# Shaping a minibinder for an adenine glycosylase

The target is an A-G-specific adenine glycosylase from Halobacteriales, or possibly one domain of it: MTIVDPRDRDGVLTTESREQIDGDAFADALESEPVRSGWVVVALTFDAAGRVLLIEEPWADGWLAPGGARKPGESLDAAVKREIGEETGVEATPVAPRAVDEFTFEHEGTGETVGWTLVCFEAIADDPEIDRDPSVDDEEITDIRWFDDLPENVFNPDWMVSAYEECVNGL

The starting design is a 68-residue minibinder: MSETKEKIEKVLELLEKSPSDDPDFRFARSLVENLLEDDDFDSDSFDPRYYVIRIAIKALRKEIKERK

Co-folded model of the target and the binder:
């Protein structure tokens, strides 16, 4: 399946992030699922009232947009819909990609790089019912909530604020 | 240590239960250790290591569940 690159659309915010890692970590990265997949998706999901859906996990600092790695055979839209459903029980429809960050890990000794592309979709939910299956408590999602506005304590706040603005200002 | 690093230390404890021959879990463990050792860590800035760690935790919990 050919992935339609969201950066080909007008109005998609594009940023880059780079971190150096040691050679052992680089070797493991090469064989890891995010690198083999190449795509990680997240969504800012809105209900009819304009509230945004976020989740809380105990290991993360701040509220998160639902998301995860694309699986083989999935479009980016299908991946983000699946992740929202798995993590929140909300049935959402992806509208458009709004922000992209190109993640690059650099081998500190050789300068070689690996990475993936992180995509934030705007999505909508006609039914805002949060339907969390107890069998997925193993993911340790401790709260799932609709917010009238993006809260101040968000994970990755610089990027998340920019992505949120793309959603609310995007046409 | 900061509250964020305390949360990440708990993730390391979880990852120590993971299969040592799986590169996904080794990669996540390396990043967790790297983040914990980073004196320049800035909790207000974007840190891509969080996304890798999140993905690995989801995979580990799913694998533990499936082994039962």
């Amino acid at each position: 399946m050919t992935i339609v690159d969201p950066r080909d659309r007008d109005g998609v915010l594009t940023t880059e992030s780079r971190e150096q890692i040691d050679g052992d970590a680089f070797a493991d990265a090469l064989e890891s699922e995010p690198v083999r997949s190449g795509w990680v998706v997240v969504a800012l999901t809105f209900d009819a009232a304009g509230r945004v859906l976020l989740i809380e996990e105990p290991w993360a600092d701040g509220w998160l947009a639902p998301g995860g790695a694309r699986k083989p055979g999935e479009s980016l839209d299908a991946a983000v819909k699946r992740e929202i459903g798995e993590e929140t029980g909300v049935e959402a429809t992806p509208v458009a990609p709004r922000a992209v960050d190109e993640f690059t890990f650099e081998h500190e000794g050789t300068g070689e790089t690996v990475g993936w592309t992180l995509v934030c979709f705007e999505a909508i939910a006609d039914d805002p019912e949060i339907d969390r299956d107890p069998s997925v408590d193993d993911e340790e999602i401790t709260d799932i909530r609709w917010f009238d506005d993006l809260p101040e304590n968000v994970f990755n706040p610089d990027w998340m604020v920019s992505a949120y603005e793309e959603c609310v200002n995007g046409l | 240590m900061s509250e964020t690093k305390e949360k990440i230390e708990k993730v390391l404890e979880l990852l120590e239960k993971s299969p040592s021959d799986d590169p996904d879990f080794r990669f996540a463990r390396s990043l967790v250790e790297n983040l914990l050792e980073d004196d320049d860590f800035d909790s207000d800035s974007f840190d891509p290591r969080y996304y890798v760690i999140r993905i690995a935790i989801k995979a580990l919990r799913k694998e533990i569940k499936e082994r039962k």

The site on the target combines nonpolar side chains, including Trp59, Phe103, Phe105, Trp116, Leu118, Phe155 and Trp159, with acidic ones such as Glu19, Asp28, Glu57, Glu83 and Glu87. Every structure and binding effect here is computed rather than measured. Each mutant is made from, and compared with, the best design so far: the incumbent.

## 1. S30Y/Y50I

Binder Ser30, in helix 2, grazes target Ala25 and Asp28, while binder Tyr50, in helix 3, rests on target Phe155. True or false: S30Y/Y50I weakens binding?

Prediction: False; it should bind better, and becomes the incumbent. Tyr30 lies against target Ile21, Asp22 and Ala25 and hydrogen-bonds to the Asp22 backbone. Ile50 touches target Phe155 and Asn156. The new ring may fill space that serine left empty, though neither substitution is tested alone.

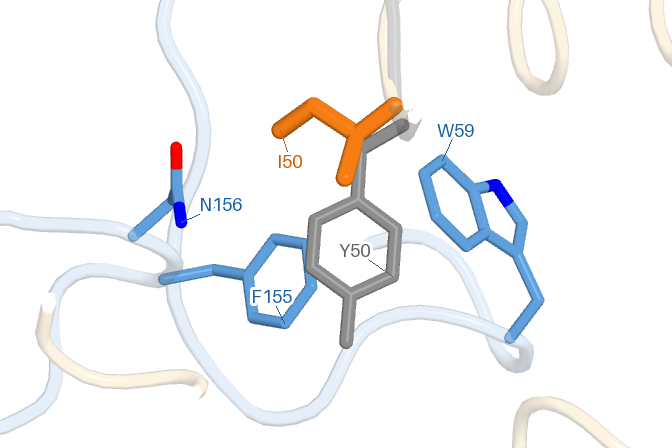
Y50I beside target Trp59, Phe155 and Asn156, with the old side chain gray, the new one orange and target residues blue. Each close-up shows one of several predicted models, with close polar atoms joined by dashes; the discussion ignores those that don't recur across predictions.

## 2. R26E/D47N

Binder Arg26, in helix 2, forms a salt bridge with target Asp28, and binder Asp47, in the loop before helix 3, makes a backbone hydrogen bond to target Asn156. Is R26E/D47N a better binder, a worse one, or equivalent?

Prediction: A far worse binder, with no reliable bound arrangement. Glu26 would plausibly repel target Asp28, but either substitution could contribute.

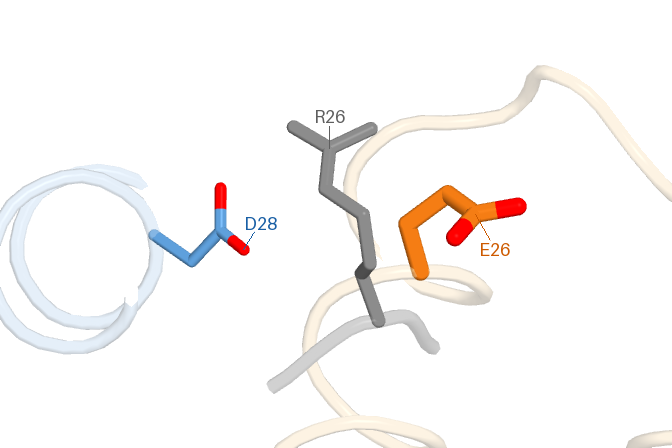
R26E laid onto the incumbent's pose, near target Asp28.

## 3. D47F/R61M

Binder Asp47 has its backbone bond to target Asn156, and binder Arg61, in helix 3, touches target Glu140. Might D47F/R61M bind more poorly?

Prediction: Yes, poorer binding is expected. Phe47 meets target Leu118, Phe155, Asn156 and Trp159, and Met61 touches target Glu139. The added packing may not repay the loss of the backbone bond, although the two substitutions' effects cannot be separated.

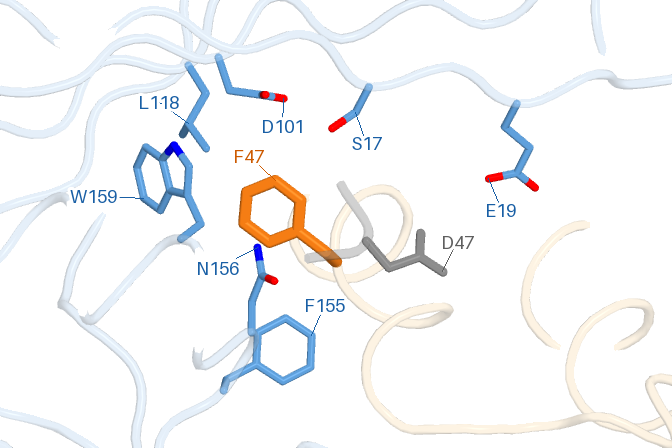
D47F among target Leu118, Phe155, Asn156 and Trp159.

## 4. F27H

Binder Phe27, in helix 2, nestles among target Ile21, Ala25, Asp28, Ala29 and Phe105. Is F27H likely to harm binding?

Prediction: Yes, likely very harmful; the mutant cannot be placed on the target with confidence. Histidine is smaller and more polar, and probably suits this largely nonpolar patch poorly.

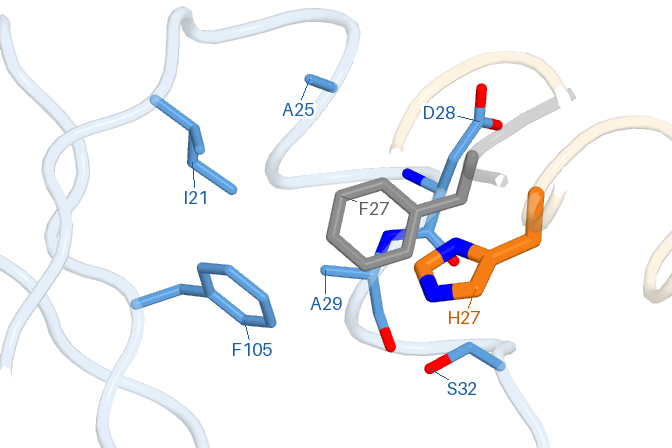
F27H laid onto the incumbent's pose, near target Ile21, Ala25, Ala29 and Phe105.

## 5. D47N

Binder Asp47, with its backbone bond to target Asn156, now changes alone. True or false: D47N no longer binds as well as the incumbent?

Prediction: True, it should bind less well. Asn47 touches target Phe155 and Asn156, but the bond is gone. Because the two side chains are similar in size, aspartate's charge may help shape the loop. The drop is smaller than in mutant 2, suggesting that R26E did additional harm there.

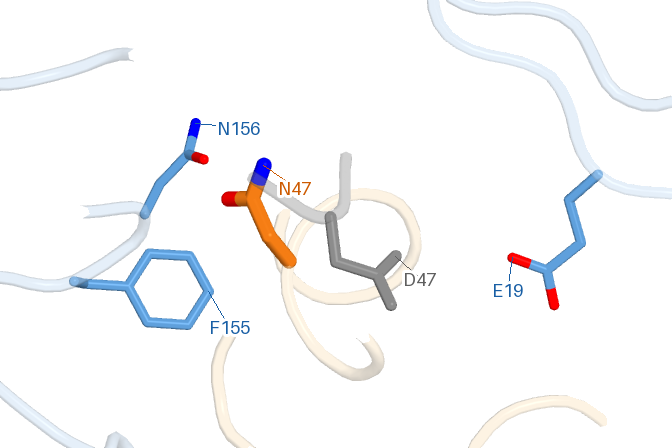
D47N beside target Glu19, Phe155 and Asn156.

## 6. P23S

Binder Pro23, early in helix 2, leans on target Asp28 and Glu31. How would you evaluate P23S: better, worse, or equivalent?

Prediction: Far worse, and no trustworthy complex emerges. Proline's rigid ring may both supply packing and steady the start of the helix, jobs that flexible serine would do less well.

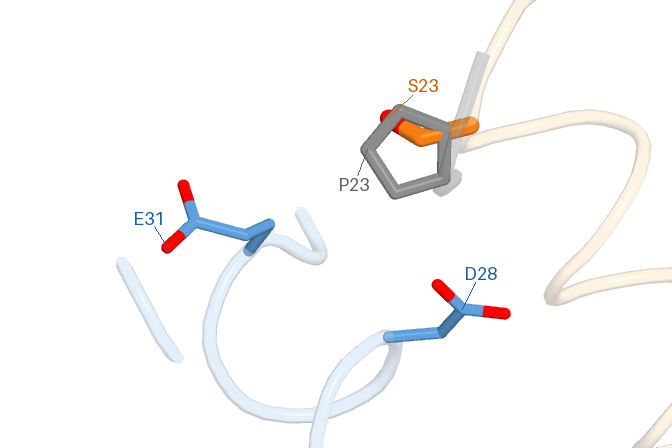
P23S laid onto the incumbent's pose, near target Asp28 and Glu31.

## 7. K7E/R54K

Binder Lys7, in helix 1, touches target Trp59 and pairs with Asp61. Binder Arg54, in helix 3, forms salt bridges with target Glu57 and Glu87, touches Trp59 and hydrogen-bonds to the Gly67 backbone. Might K7E/R54K bind more poorly?

Prediction: Yes, weaker binding is expected. Glu7 touches target Pro58 and has no salt bridge. Lys54 keeps both bridges and the tryptophan contact but loses the backbone bond. Either the charge reversal or lysine's more limited hydrogen bonding could be responsible.

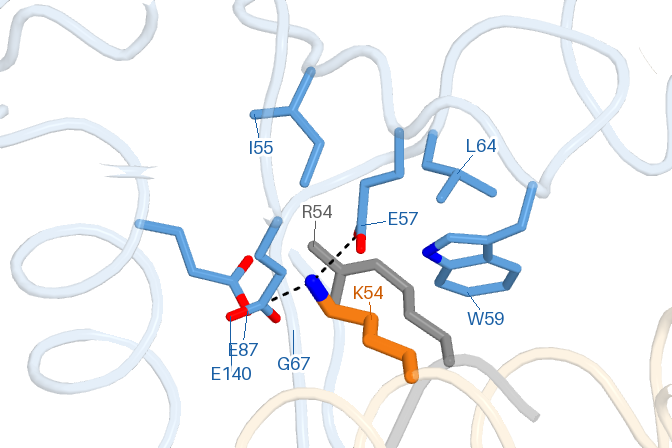
R54K among target Glu57, Trp59, Gly67 and Glu87.

## 8. R49F

Binder Arg49, in helix 3, lies against target Glu19. Is R49F likely to be harmful?

Prediction: Yes, likely harmful. Phe49 keeps that contact and adds target Phe103 and Phe105. A positive charge near the glutamate may be worth more than extra aromatic packing.

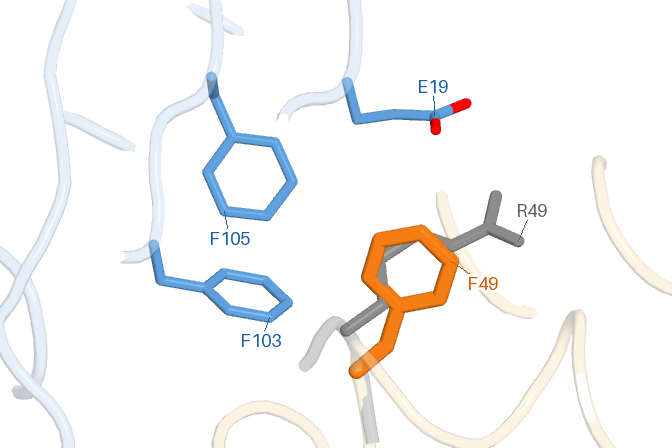
R49F beside target Glu19, Phe103 and Phe105.

## 9. R49M

The same binder arginine beside target Glu19 now becomes methionine, another long, flexible residue. True or false: R49M weakens binding?

Prediction: True, it should bind less well. Met49 touches target Glu19 and Phe103, while binder Phe46 loses some packing. Both nonpolar replacements fall short, which again points to the charge.

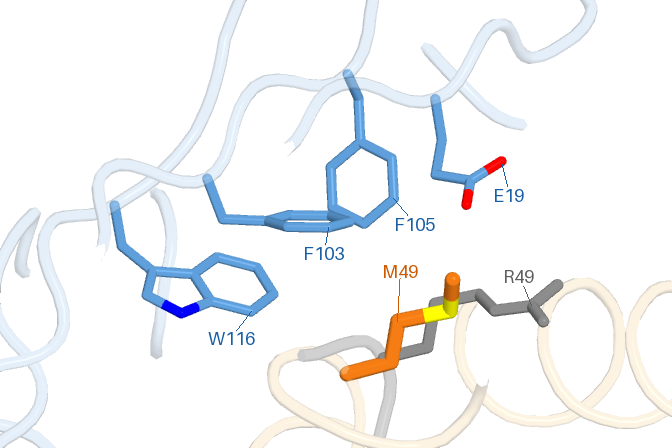
R49M beside target Glu19, Phe103, Phe105 and Trp116.

## 10. P48A

Binder Pro48 begins helix 3, against target Ser17 and Phe103. Is P48A better, worse, or equivalent?

Prediction: A worse binder. Ala48 retains only target Phe103, and binder Asp47 loses its backbone bond to target Asn156. Proline probably holds the junction of loop and helix in a useful shape.

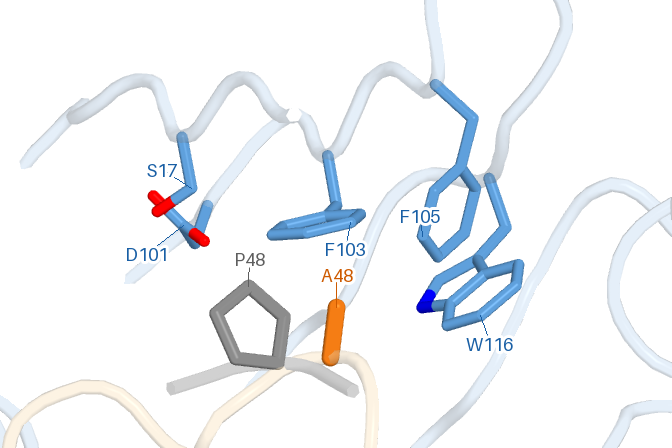
P48A near target Ser17, Asp101 and Phe103.

## 11. D44Q

Binder Asp44, in the loop, touches target Pro157 and shares a backbone-to-backbone hydrogen bond with target Asp158. Might D44Q bind more poorly?

Prediction: No; it should bind better, and is carried forward. Gln44 keeps both contacts, and binder Ser43 now reaches target Phe155. Removing a negative charge near target Asp158 may ease repulsion.

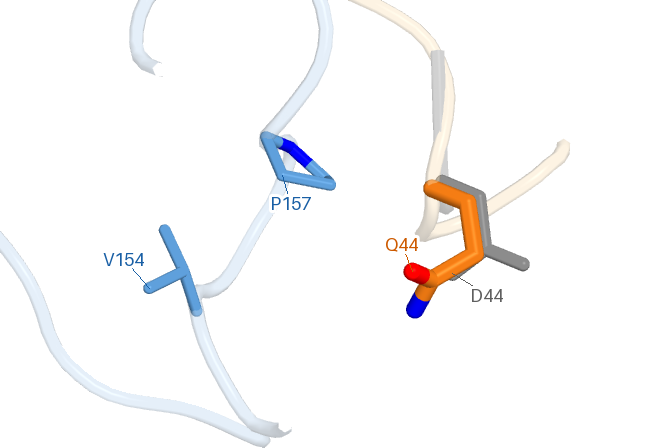
D44Q beside target Val154 and Pro157.

## 12. L31I

Binder Leu31, in helix 2, sits against target Phe105. Is L31I likely to harm binding?

Prediction: No, likely beneficial, so this mutant becomes the incumbent. Ile31 has the same partner, which leaves the gain unexplained locally. Binder Ile8, Arg49 and Tyr51 pick up target Trp59, Phe105 and Val40, respectively, perhaps because the helices settle a little differently.

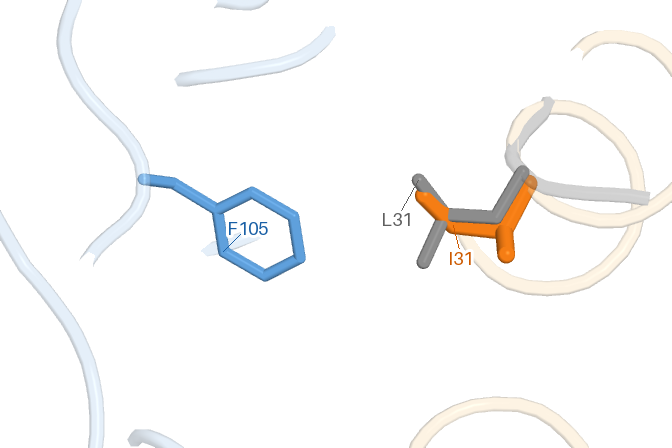
L31I beside target Phe105.

## 13. T4S/F46R

Binder Thr4, in helix 1, hydrogen-bonds to target Asp61. Binder Phe46, in the loop, fits against target Asp101, Leu118 and Trp159. True or false: T4S/F46R binds less well than the incumbent?

Prediction: True, and by a wide margin. The binder shifts on the target, Ser4 only brushes target Asp61, and Arg46 contacts target Asp158 instead of the former partners. Lost nonpolar packing is a plausible cause, but the missing hydrogen bond may also matter.

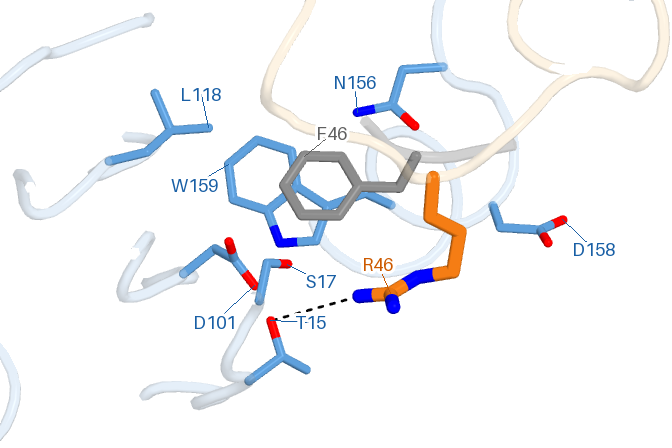
F46R near target Asp101, Leu118, Asp158 and Trp159.

## 14. F41I/D42F

Binder loop residues Phe41 and Asp42 make only glancing contact with target Phe155 and Asn156, respectively. Is F41I/D42F better, worse, or equivalent?

Prediction: Far worse, with no dependable placement on the target. Such slight contacts do not explain the loss; one or both residues may support the loop's own structure.

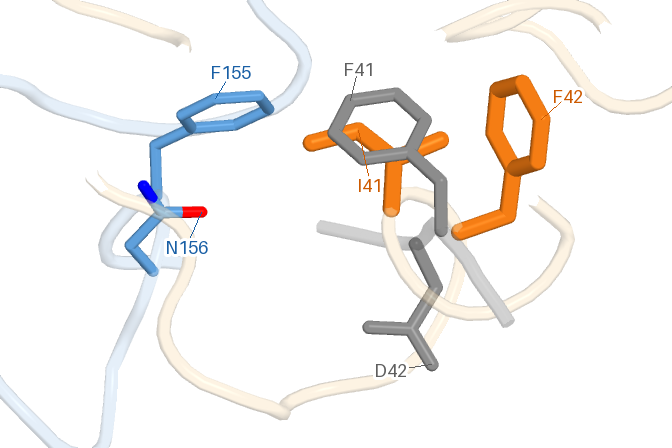
F41I/D42F near target Phe155 and Asn156.

## 15. D47M

Binder Asp47 still makes its backbone bond to target Asn156 in the current incumbent. Might D47M bind more poorly?

Prediction: Yes, much poorer binding is expected. Met47 presses against target Leu118, Asn156 and Trp159 without that bond. As with phenylalanine and asparagine, an uncharged side chain gains packing, perhaps at the expense of loop geometry.

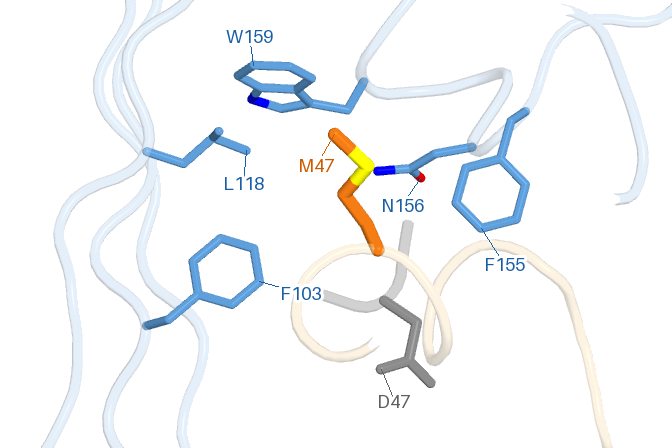
D47M among target Leu118, Phe155, Asn156 and Trp159.

## 16. P48N

Binder Pro48 remains against target Ser17 and Phe103. Is P48N likely to be harmful?

Prediction: Yes, likely very harmful. Asn48 exchanges those partners for a hydrogen bond to target Asp101 and contact with Leu118, while binder Phe27 loses target Ile21 and Ala25. Like the alanine mutant, this suggests that proline's rigidity and fit matter.

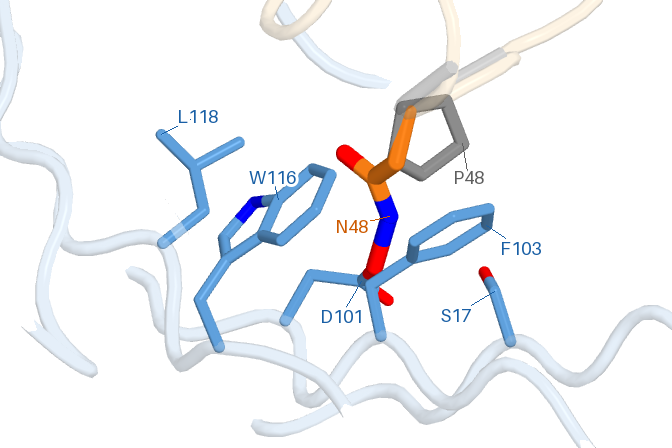
P48N near target Ser17, Asp101, Phe103 and Leu118.

## What does this target want?

The overall best design is mutant 12, which carries S30Y/L31I/D44Q/Y50I and is predicted to bind far better than the start: MSETKEKIEKVLELLEKSPSDDPDFRFARYIVENLLEDDDFDSQSFDPRIYVIRIAIKALRKEIKERK

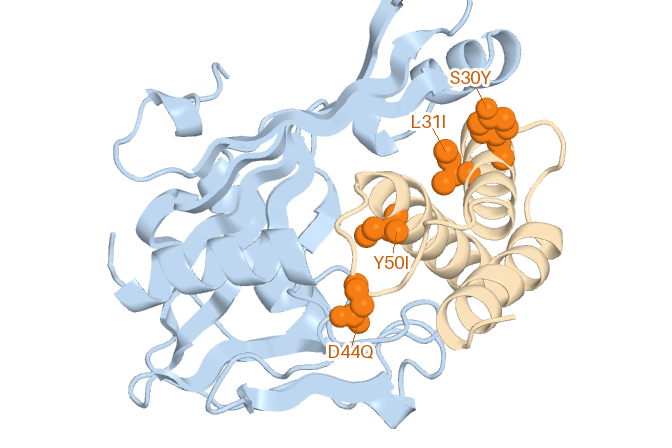
The final complex, with the target pale blue, the binder pale orange and side chains that differ from the start as orange spheres.

In binder helix 2, the predictions favor aromatic Phe27 and Tyr30 over target Ile21 and Ala25, and branched Ile31 against target Phe105. In helix 3 they favor Ile50 against target Trp59 and Phe155, although Tyr30 and Ile50 are tested only together. Binder Tyr51, Val52 and Ile55, never varied, provide further nonpolar packing.

Around this core, the modelled interface matches target acids with positive binder side chains: Arg26 with Asp28, Arg49 with Glu19, Arg54 with Glu57 and Glu87, and the untested Lys58 with Glu83 and Glu87. In the binder's loop, the predictions favor neutral Gln44, aromatic Phe46 and acidic Asp47, and at the helix starts they favor Pro23 and Pro48.

They argue against replacing those prolines, putting histidine at binder position 27, or trading binder Asp47 or Arg49 for extra packing. Changes at binder positions 4, 7, 26, 41, 42, 46, 54 and 61 also deserve caution, though that evidence comes only from paired substitutions.